# Side-chain swaps in a nanobody against a PaaI family thioesterase

The starting design was a 120-residue nanobody (VHH), lying with its three CDRs and part of its framework against a PaaI family thioesterase from Betaproteobacteria.

Target: MINTPEAFEHLLDQSPYARTIGMKIQLTDGQLEFYLPFAPHNIGNDQMPALHGGLIGGFMEMAAIMHMVCIQDDAKTPKTVDFSIDYLRPGFARDLYAACSVTKHGKQVANVQVTAWQESPDKPVAIARAHLLLD

Starting nanobody: QVQLQESGGGLVQPGGSLRLSCAASGSISSFNLLGWYRQDPGKGRELVALIISRSILYYAGSVKGRFTISRDNAKNTVYLEMSSLKPEDTAVYYCNAIRLGTGVPGPDFWGQGTQVTVSS

Structure prediction before any mutation:
């Protein structure tokens, strides 16, 4: 599988929030994978002192939105109608990964499950569900 | 199983133009990523142009302004219009197609490639 991170950097440039948190996108085995790199290059001062629940939640919500941007038929950016998150394990100062599963893709709404992990998707840090308006 | 077949490569002088076509054996309307890659001998494949979803376009910096990617869902074909060709554009060009959103990873689809040679 060929990784296309340069194409996704262009997409992320259009989202100030994704750039602020340092979010990245890559393809792994034909699947979109989202991640927040652990950033020793945020030298002297961690630009994300709130790498706690709020950052994890914001990252997972943005992952759901970006996933739907990549698969929807329309150019409109999806908007969150509802977002719920279960924090299952502590998020440590390491890379954080997420992947999405689309559980419903209607014409006007989508339901997206997001799994976030650090070691393995089988040991999630958090699981979230997003209800997105596509229209 | 979708099969992709590139065509339209060939030998061209610097400054010339070519149109590459990637014909699919089935519908391309469900593909979320449609792209052109190129490969020099002994190197990895490099992304040249990509369509994300239906309307989000990406071009590598080296080809921006000279190349145009497009899709024709009715003909199940992806195109790469190449103009102002340079010797550095010499490569095998591959078409690639990916479906997203299944929640289960699957293989991407690749064509066999078409040679583009730009030389004086």
């Amino acid at each position: 599988m060929i990784n296309t991170p340069e194409a996704f950097e262009h997409l992320l440039d259009q989202s100030p929030y994704a750039r602020t948190i340092g979010m990245k996108i890559q393809l792994t085995d034909g699947q979109l994978e989202f991640y927040l790199p652990f950033a020793p290059h945020n030298i002297g001062n961690d630009q994300m002192p709130a790498l706690h629940g709020g950052l994890i939640g914001g990252f997972m919500e943005m992952a759901a939105i970006m996933h739907m941007v990549c698969i929807q038929d329309d150019a409109k950016t999806p908007k969150t109608v509802d977002f719920s998150i279960d924090y299952l394990r502590p998020g440590f100062a390491r890379d954080l990964y997420a992947a999405c599963s689309v559980t419903k893709h209607g014409k006007q709404v989508a339901n997206v499950q997001v799994t976030a992990w650090q070691e393995s998707p089988d040991k999630p840090v958090a699981i979230a569900r997003a209800h997105l308006l596509l229209d | 199983q979708v099969q992709l077949q590139e065509s339209g490569g060939g030998l061209v002088q610097p400054g010339g133009s070519l149109r590459l076509s990637c014909a699919a054996s089935g519908s391309i309307s469900s593909f979320n990523l449609l792209g052109w890659y190129r490969q020099d001998p002994g190197k990895g494949r490099e992304l040249v142009a990509l369509i994300i979803s239906r309307s989000i376009l990406y071009y590598a910096g080296s080809v921006k302004g000279r190349f145009t990617i497009s899709r024709d869902n009715a003909k199940n074909t992806v195109y790469l219009e190449m103009s102002s060709l340079k010797p550095e554009d010499t490569a095998v060009y591959y078409c690639n197609a990916i479906r997203l959103g299944t929640g289960v990873p699957g293989p991407d689809f690749w064509g066999q490639g078409t040679q583009v040679t730009v030389s004086s």

All structures and outcomes here are model predictions, and experiments might disagree. Numbering runs sequentially along each chain, without an antibody scheme.

Framework residues Y37, L47 and W110 covered the target's N-terminus at I2 and T4. In CDR1, N32 met target I71 and L33 met target L27. CDR2 reached from the target's E6–H10 helix to C70, Q72 and D73, while CDR3 lay against target D29, Q31, L32 and I71.

## CDR3 and CDR2 around the target's C70 helix

The first mutant, L100I, was predicted to bind better. Leucine had packed against target L32 and I71; isoleucine kept both and added C70, while nanobody G101 gained a backbone hydrogen bond with target G30. Branching nearer the backbone may have suited this hydrophobic patch and steadied the loop. This mutant became the current lead.

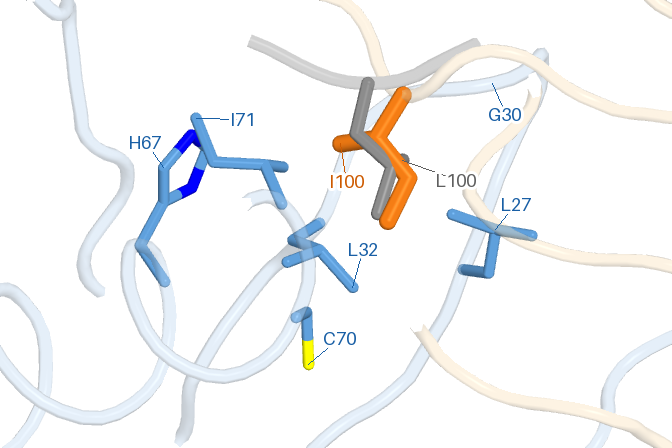
L100I near target L32, C70 and I71, with the old side chain gray, the new one orange and target residues blue. The close-ups each come from a single predicted structure, whose polar contacts are dashed; the text goes by what most predictions agree on, which may be fewer bonds.

After I52P/I100V, the modelled interface was far less stable. Both isoleucines had touched target C70, and the mutant had no reliable placement. Proline restricts the backbone and valine shortens the reach into the patch, so either could have been responsible.

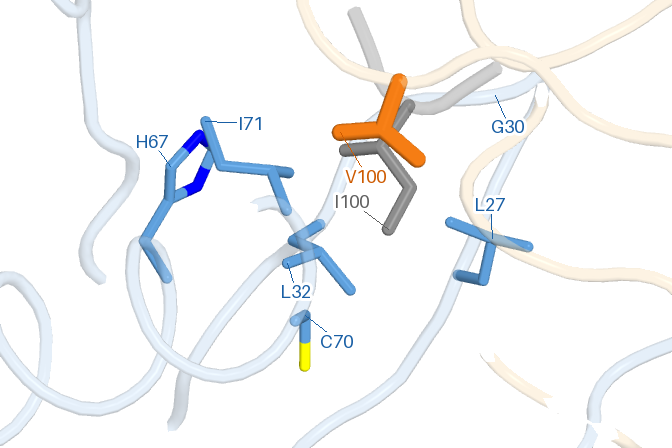
I100V laid onto the earlier design's pose, near target L32, C70 and I71.

For G101I/P105S, the predicted consequence was a large loss of binding. G101 had hydrogen-bonded to target G30, P105 had grazed target D29 and Q31, and no convincing complex remained. Replacing a glycine and a proline together may have changed the loop's preferred shape.

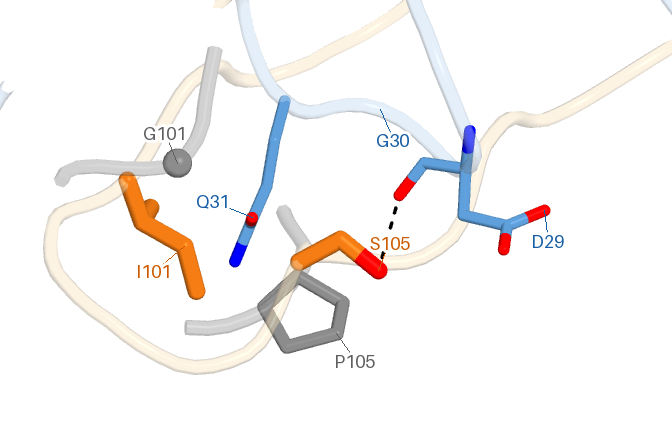
G101I and P105S beside target D29, G30 and Q31.

Predictions for I52M/P105S suggested much poorer binding, again without a dependable pose. Methionine is hydrophobic, but longer and more flexible than the isoleucine that had rested on target C70. Since P105S also appeared in the previous mutant, it was a suspect, though never tested alone.

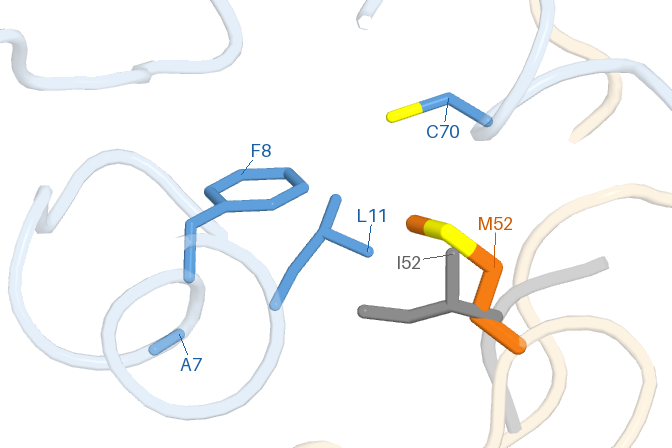
I52M among target A7, F8, L11 and C70.

## CDR2 at the N-terminal helix and D73

With Y58F, the modelled interface was about as stable as before. Tyrosine had packed against target E6 and A7, and phenylalanine also touched H10, while nanobody V104 lost its backbone hydrogen bond to target Q31. The ring apparently served without its hydroxyl. The current lead stayed unchanged.

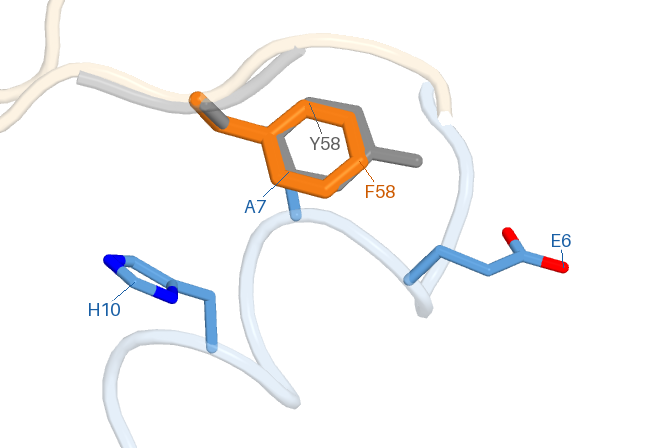
Y58F against target E6, A7 and H10.

R54Q/Y58F brought a predicted gain in binding. F58 behaved as it had alone, and Q54 packed against target D73 just as arginine had. The starting design's salt bridge between R54 and target D73 was already absent from the current lead, so the charge may have offered little.

Because Y58F alone was neutral, the gain probably came from R54Q or its pairing with F58, though the contacts did not show why. Both swaps joined L100I in the current lead.

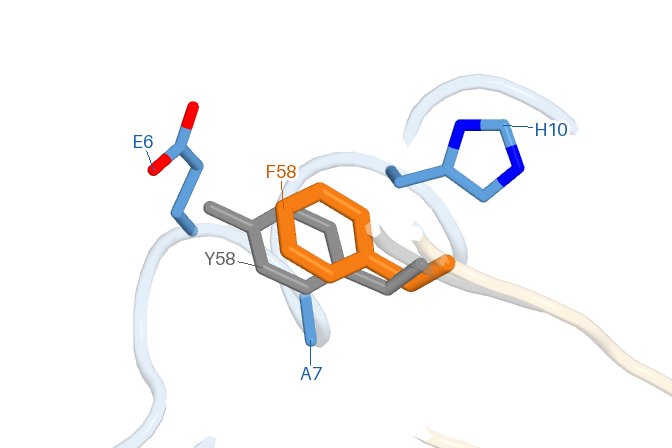
Y58F in the R54Q/Y58F mutant, beside target E6, A7 and H10.

## CDR1 and the CDR3 loop along the target's strands

N32Y/G106K was predicted to bind far more weakly. Nanobody N32 had rested against target I71, and G106 had skimmed target D29 and G30. The mutant found no credible pose. Both swaps added considerable bulk, which may have outweighed any attraction between lysine and target D29.

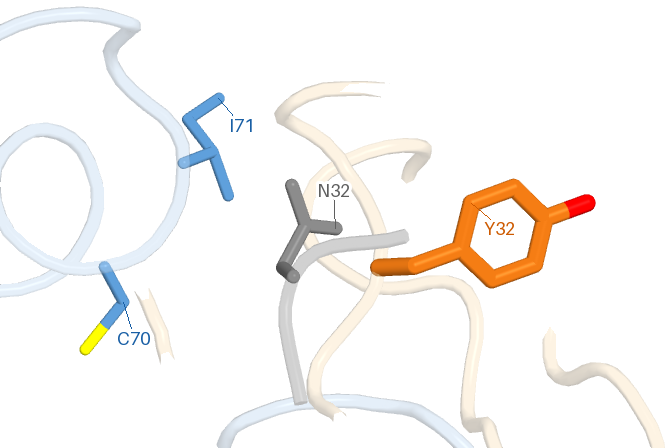
N32Y laid onto the earlier design's pose, next to target C70 and I71.

The interface after G103D was much less stable in the prediction. Glycine had only brushed target Q31, yet aspartate made no consistent contact and the whole nanobody shifted. Its L47 lost target T4, and its T102 lost target V102. This single swap suggests that the loop needed glycine's small size or backbone freedom, or could not accommodate a negative charge there.

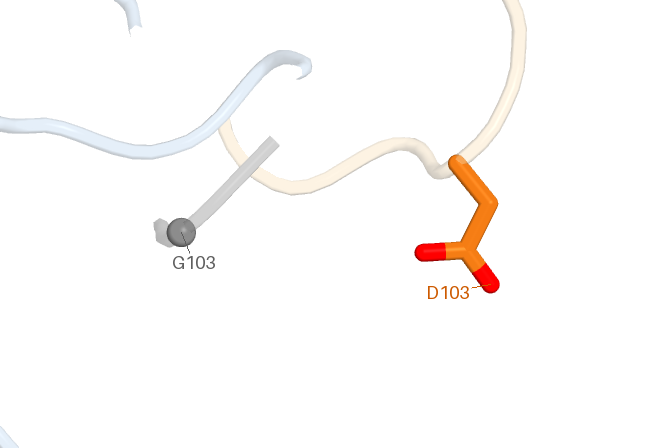
G103D with the old binder laid onto the new pose, and no target residue close enough to draw.

For T102W, the computed result was a loss of binding. Threonine had packed against target V102; tryptophan also reached target I71 and H105 and formed a backbone hydrogen bond with V102. The added contacts did not explain the loss, although fitting such a large ring may have strained the loop.

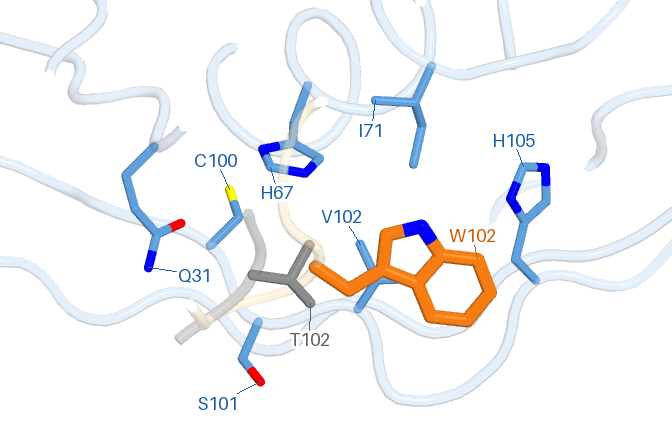
T102W among target H67, I71, V102 and H105.

Modelling V104I/P105G suggested much weaker binding. V104 had made a backbone hydrogen bond to target Q31, which isoleucine merely grazed. Glycine at 105 touched target G30 and Q31 lightly, much as proline had touched D29 and Q31. The lost bond or a floppier loop could account for the drop.

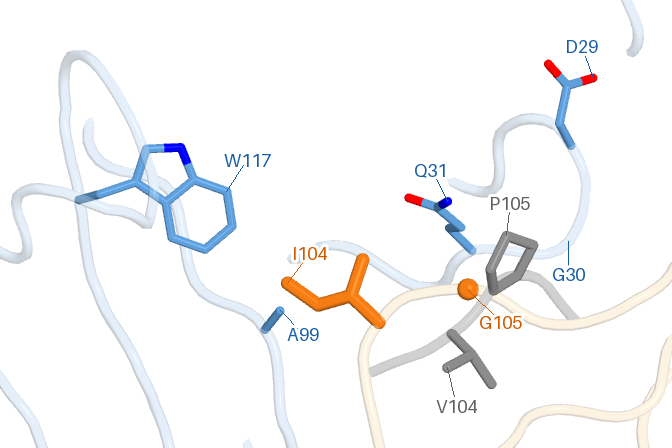
V104I and P105G near target D29, G30 and Q31.

After L33F/T102S, predicted stability was about the same. Nanobody residue 33 traded target L27 for F8 and C70. Serine replaced threonine's packing on target V102 with a hydrogen bond to its backbone, and nanobody G106 gained a backbone bond with target D29. These gains and losses may have cancelled, and neither swap was kept.

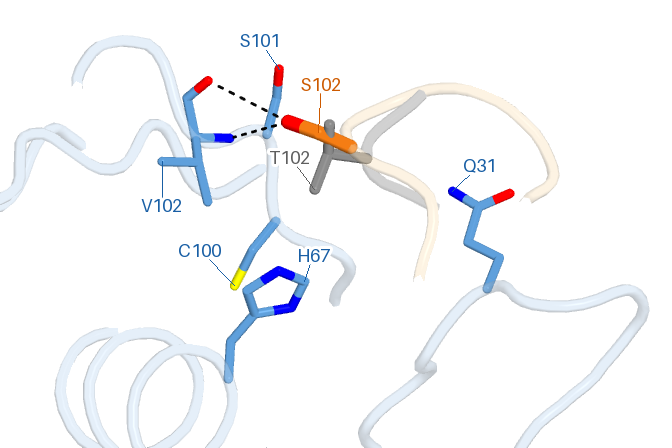
T102S near target C100, S101 and V102.

I98M/G106L made no real difference to expected binding. Methionine packed against target L27 as isoleucine had, and L106 formed a backbone hydrogen bond with target D29, where glycine had made only glancing contact. Position 106 could therefore take a sizeable side chain, at least alongside M98. The current lead stood.

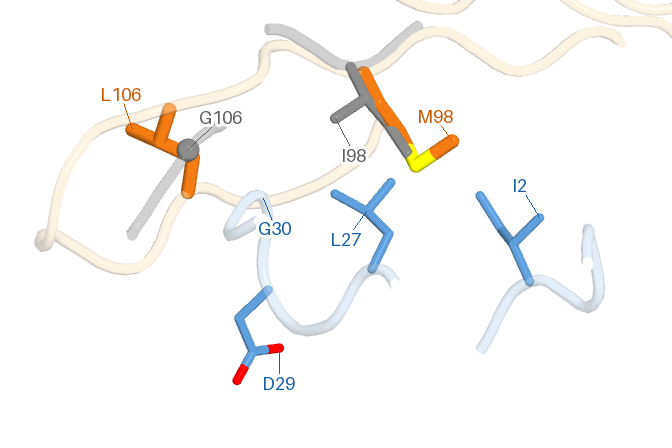
I98M and G106L near target I2, L27, D29 and G30.

Predictions for I98V/T102N suggested much better binding. Residue 98 moved its contact from target L27 to M1. Asparagine both packed against target V102 and hydrogen-bonded to its backbone, combining what threonine and serine had done separately. Elsewhere, nanobody L33 and I52 gained packing on target F8, and Y37 bonded to the backbone of target I2.

The smaller valine may have let the target's N-terminus settle closer while asparagine secured the strand, but neither swap was tested alone. Both entered the current lead.

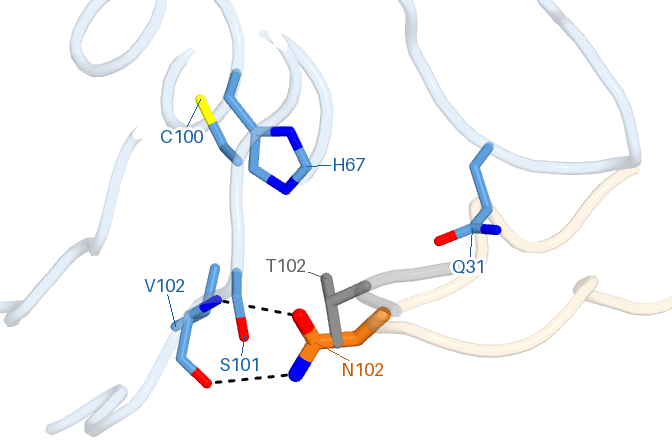
T102N beside target Q31, S101 and V102.

The modelled interface after N32D/G103S was far less stable, with no trustworthy pose. N32 had packed against target I71, and G103 in the current lead made a backbone hydrogen bond to target Q31. A charge beside hydrophobic I71 could have been costly, as could any side chain at 103, which would fit the G103D result.

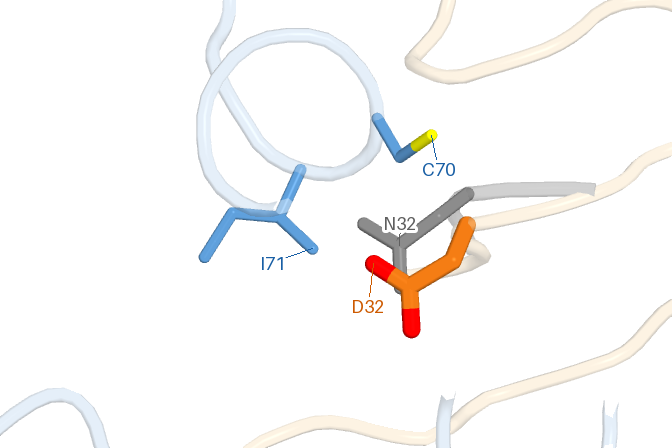
N32D laid onto the earlier design's pose, near target C70 and I71.

N32V/N102Y led to a large predicted loss of binding. The asparagines had engaged target I71 and V102 respectively, and the mutant could not be placed with confidence. Tyrosine may have been too bulky at 102, as was suspected for tryptophan, but valine at 32 could also have contributed.

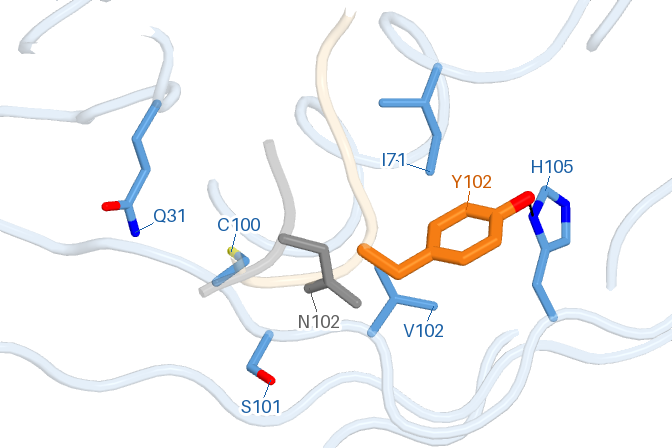
N102Y among target I71, S101, V102 and H105.

## The interface as a whole

The best design carried R54Q/Y58F/I98V/L100I/T102N. It had a confidently modelled interface and was predicted to bind far better than the start.

Final nanobody: QVQLQESGGGLVQPGGSLRLSCAASGSISSFNLLGWYRQDPGKGRELVALIISQSILFYAGSVKGRFTISRDNAKNTVYLEMSSLKPEDTAVYYCNAVRIGNGVPGPDFWGQGTQVTVSS

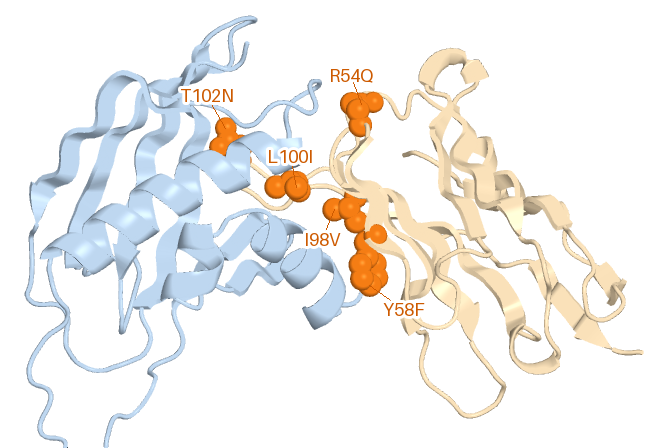
The final complex, with the target pale blue, the nanobody pale orange and side chains that differ from the start as orange spheres.

The predictions favored compact hydrophobic side chains at the center: nanobody I100 against target L32 and I71, I52 against target F8 and C70, and L33 against target M1, F8 and L27. Nanobody V98, Y37 and W110 covered the target's M1 and I2, with L47 on its T4. At the edge, either aromatic tried at 58 suited target E6 and A7, and neutral Q54 sufficed beside target D73.

Along the target's strands, the models favored backbone hydrogen bonding: nanobody G101 and G106 with target G30, G103 with target Q31, and a modest polar side chain, N102, with target V102.

The clearest things to avoid were aspartate at nanobody position 103 and a large aromatic at 102. Every mutant replacing nanobody N32, I52, G101 or P105 also fared much worse, so the predictions favored leaving them alone, though each was only changed alongside another swap.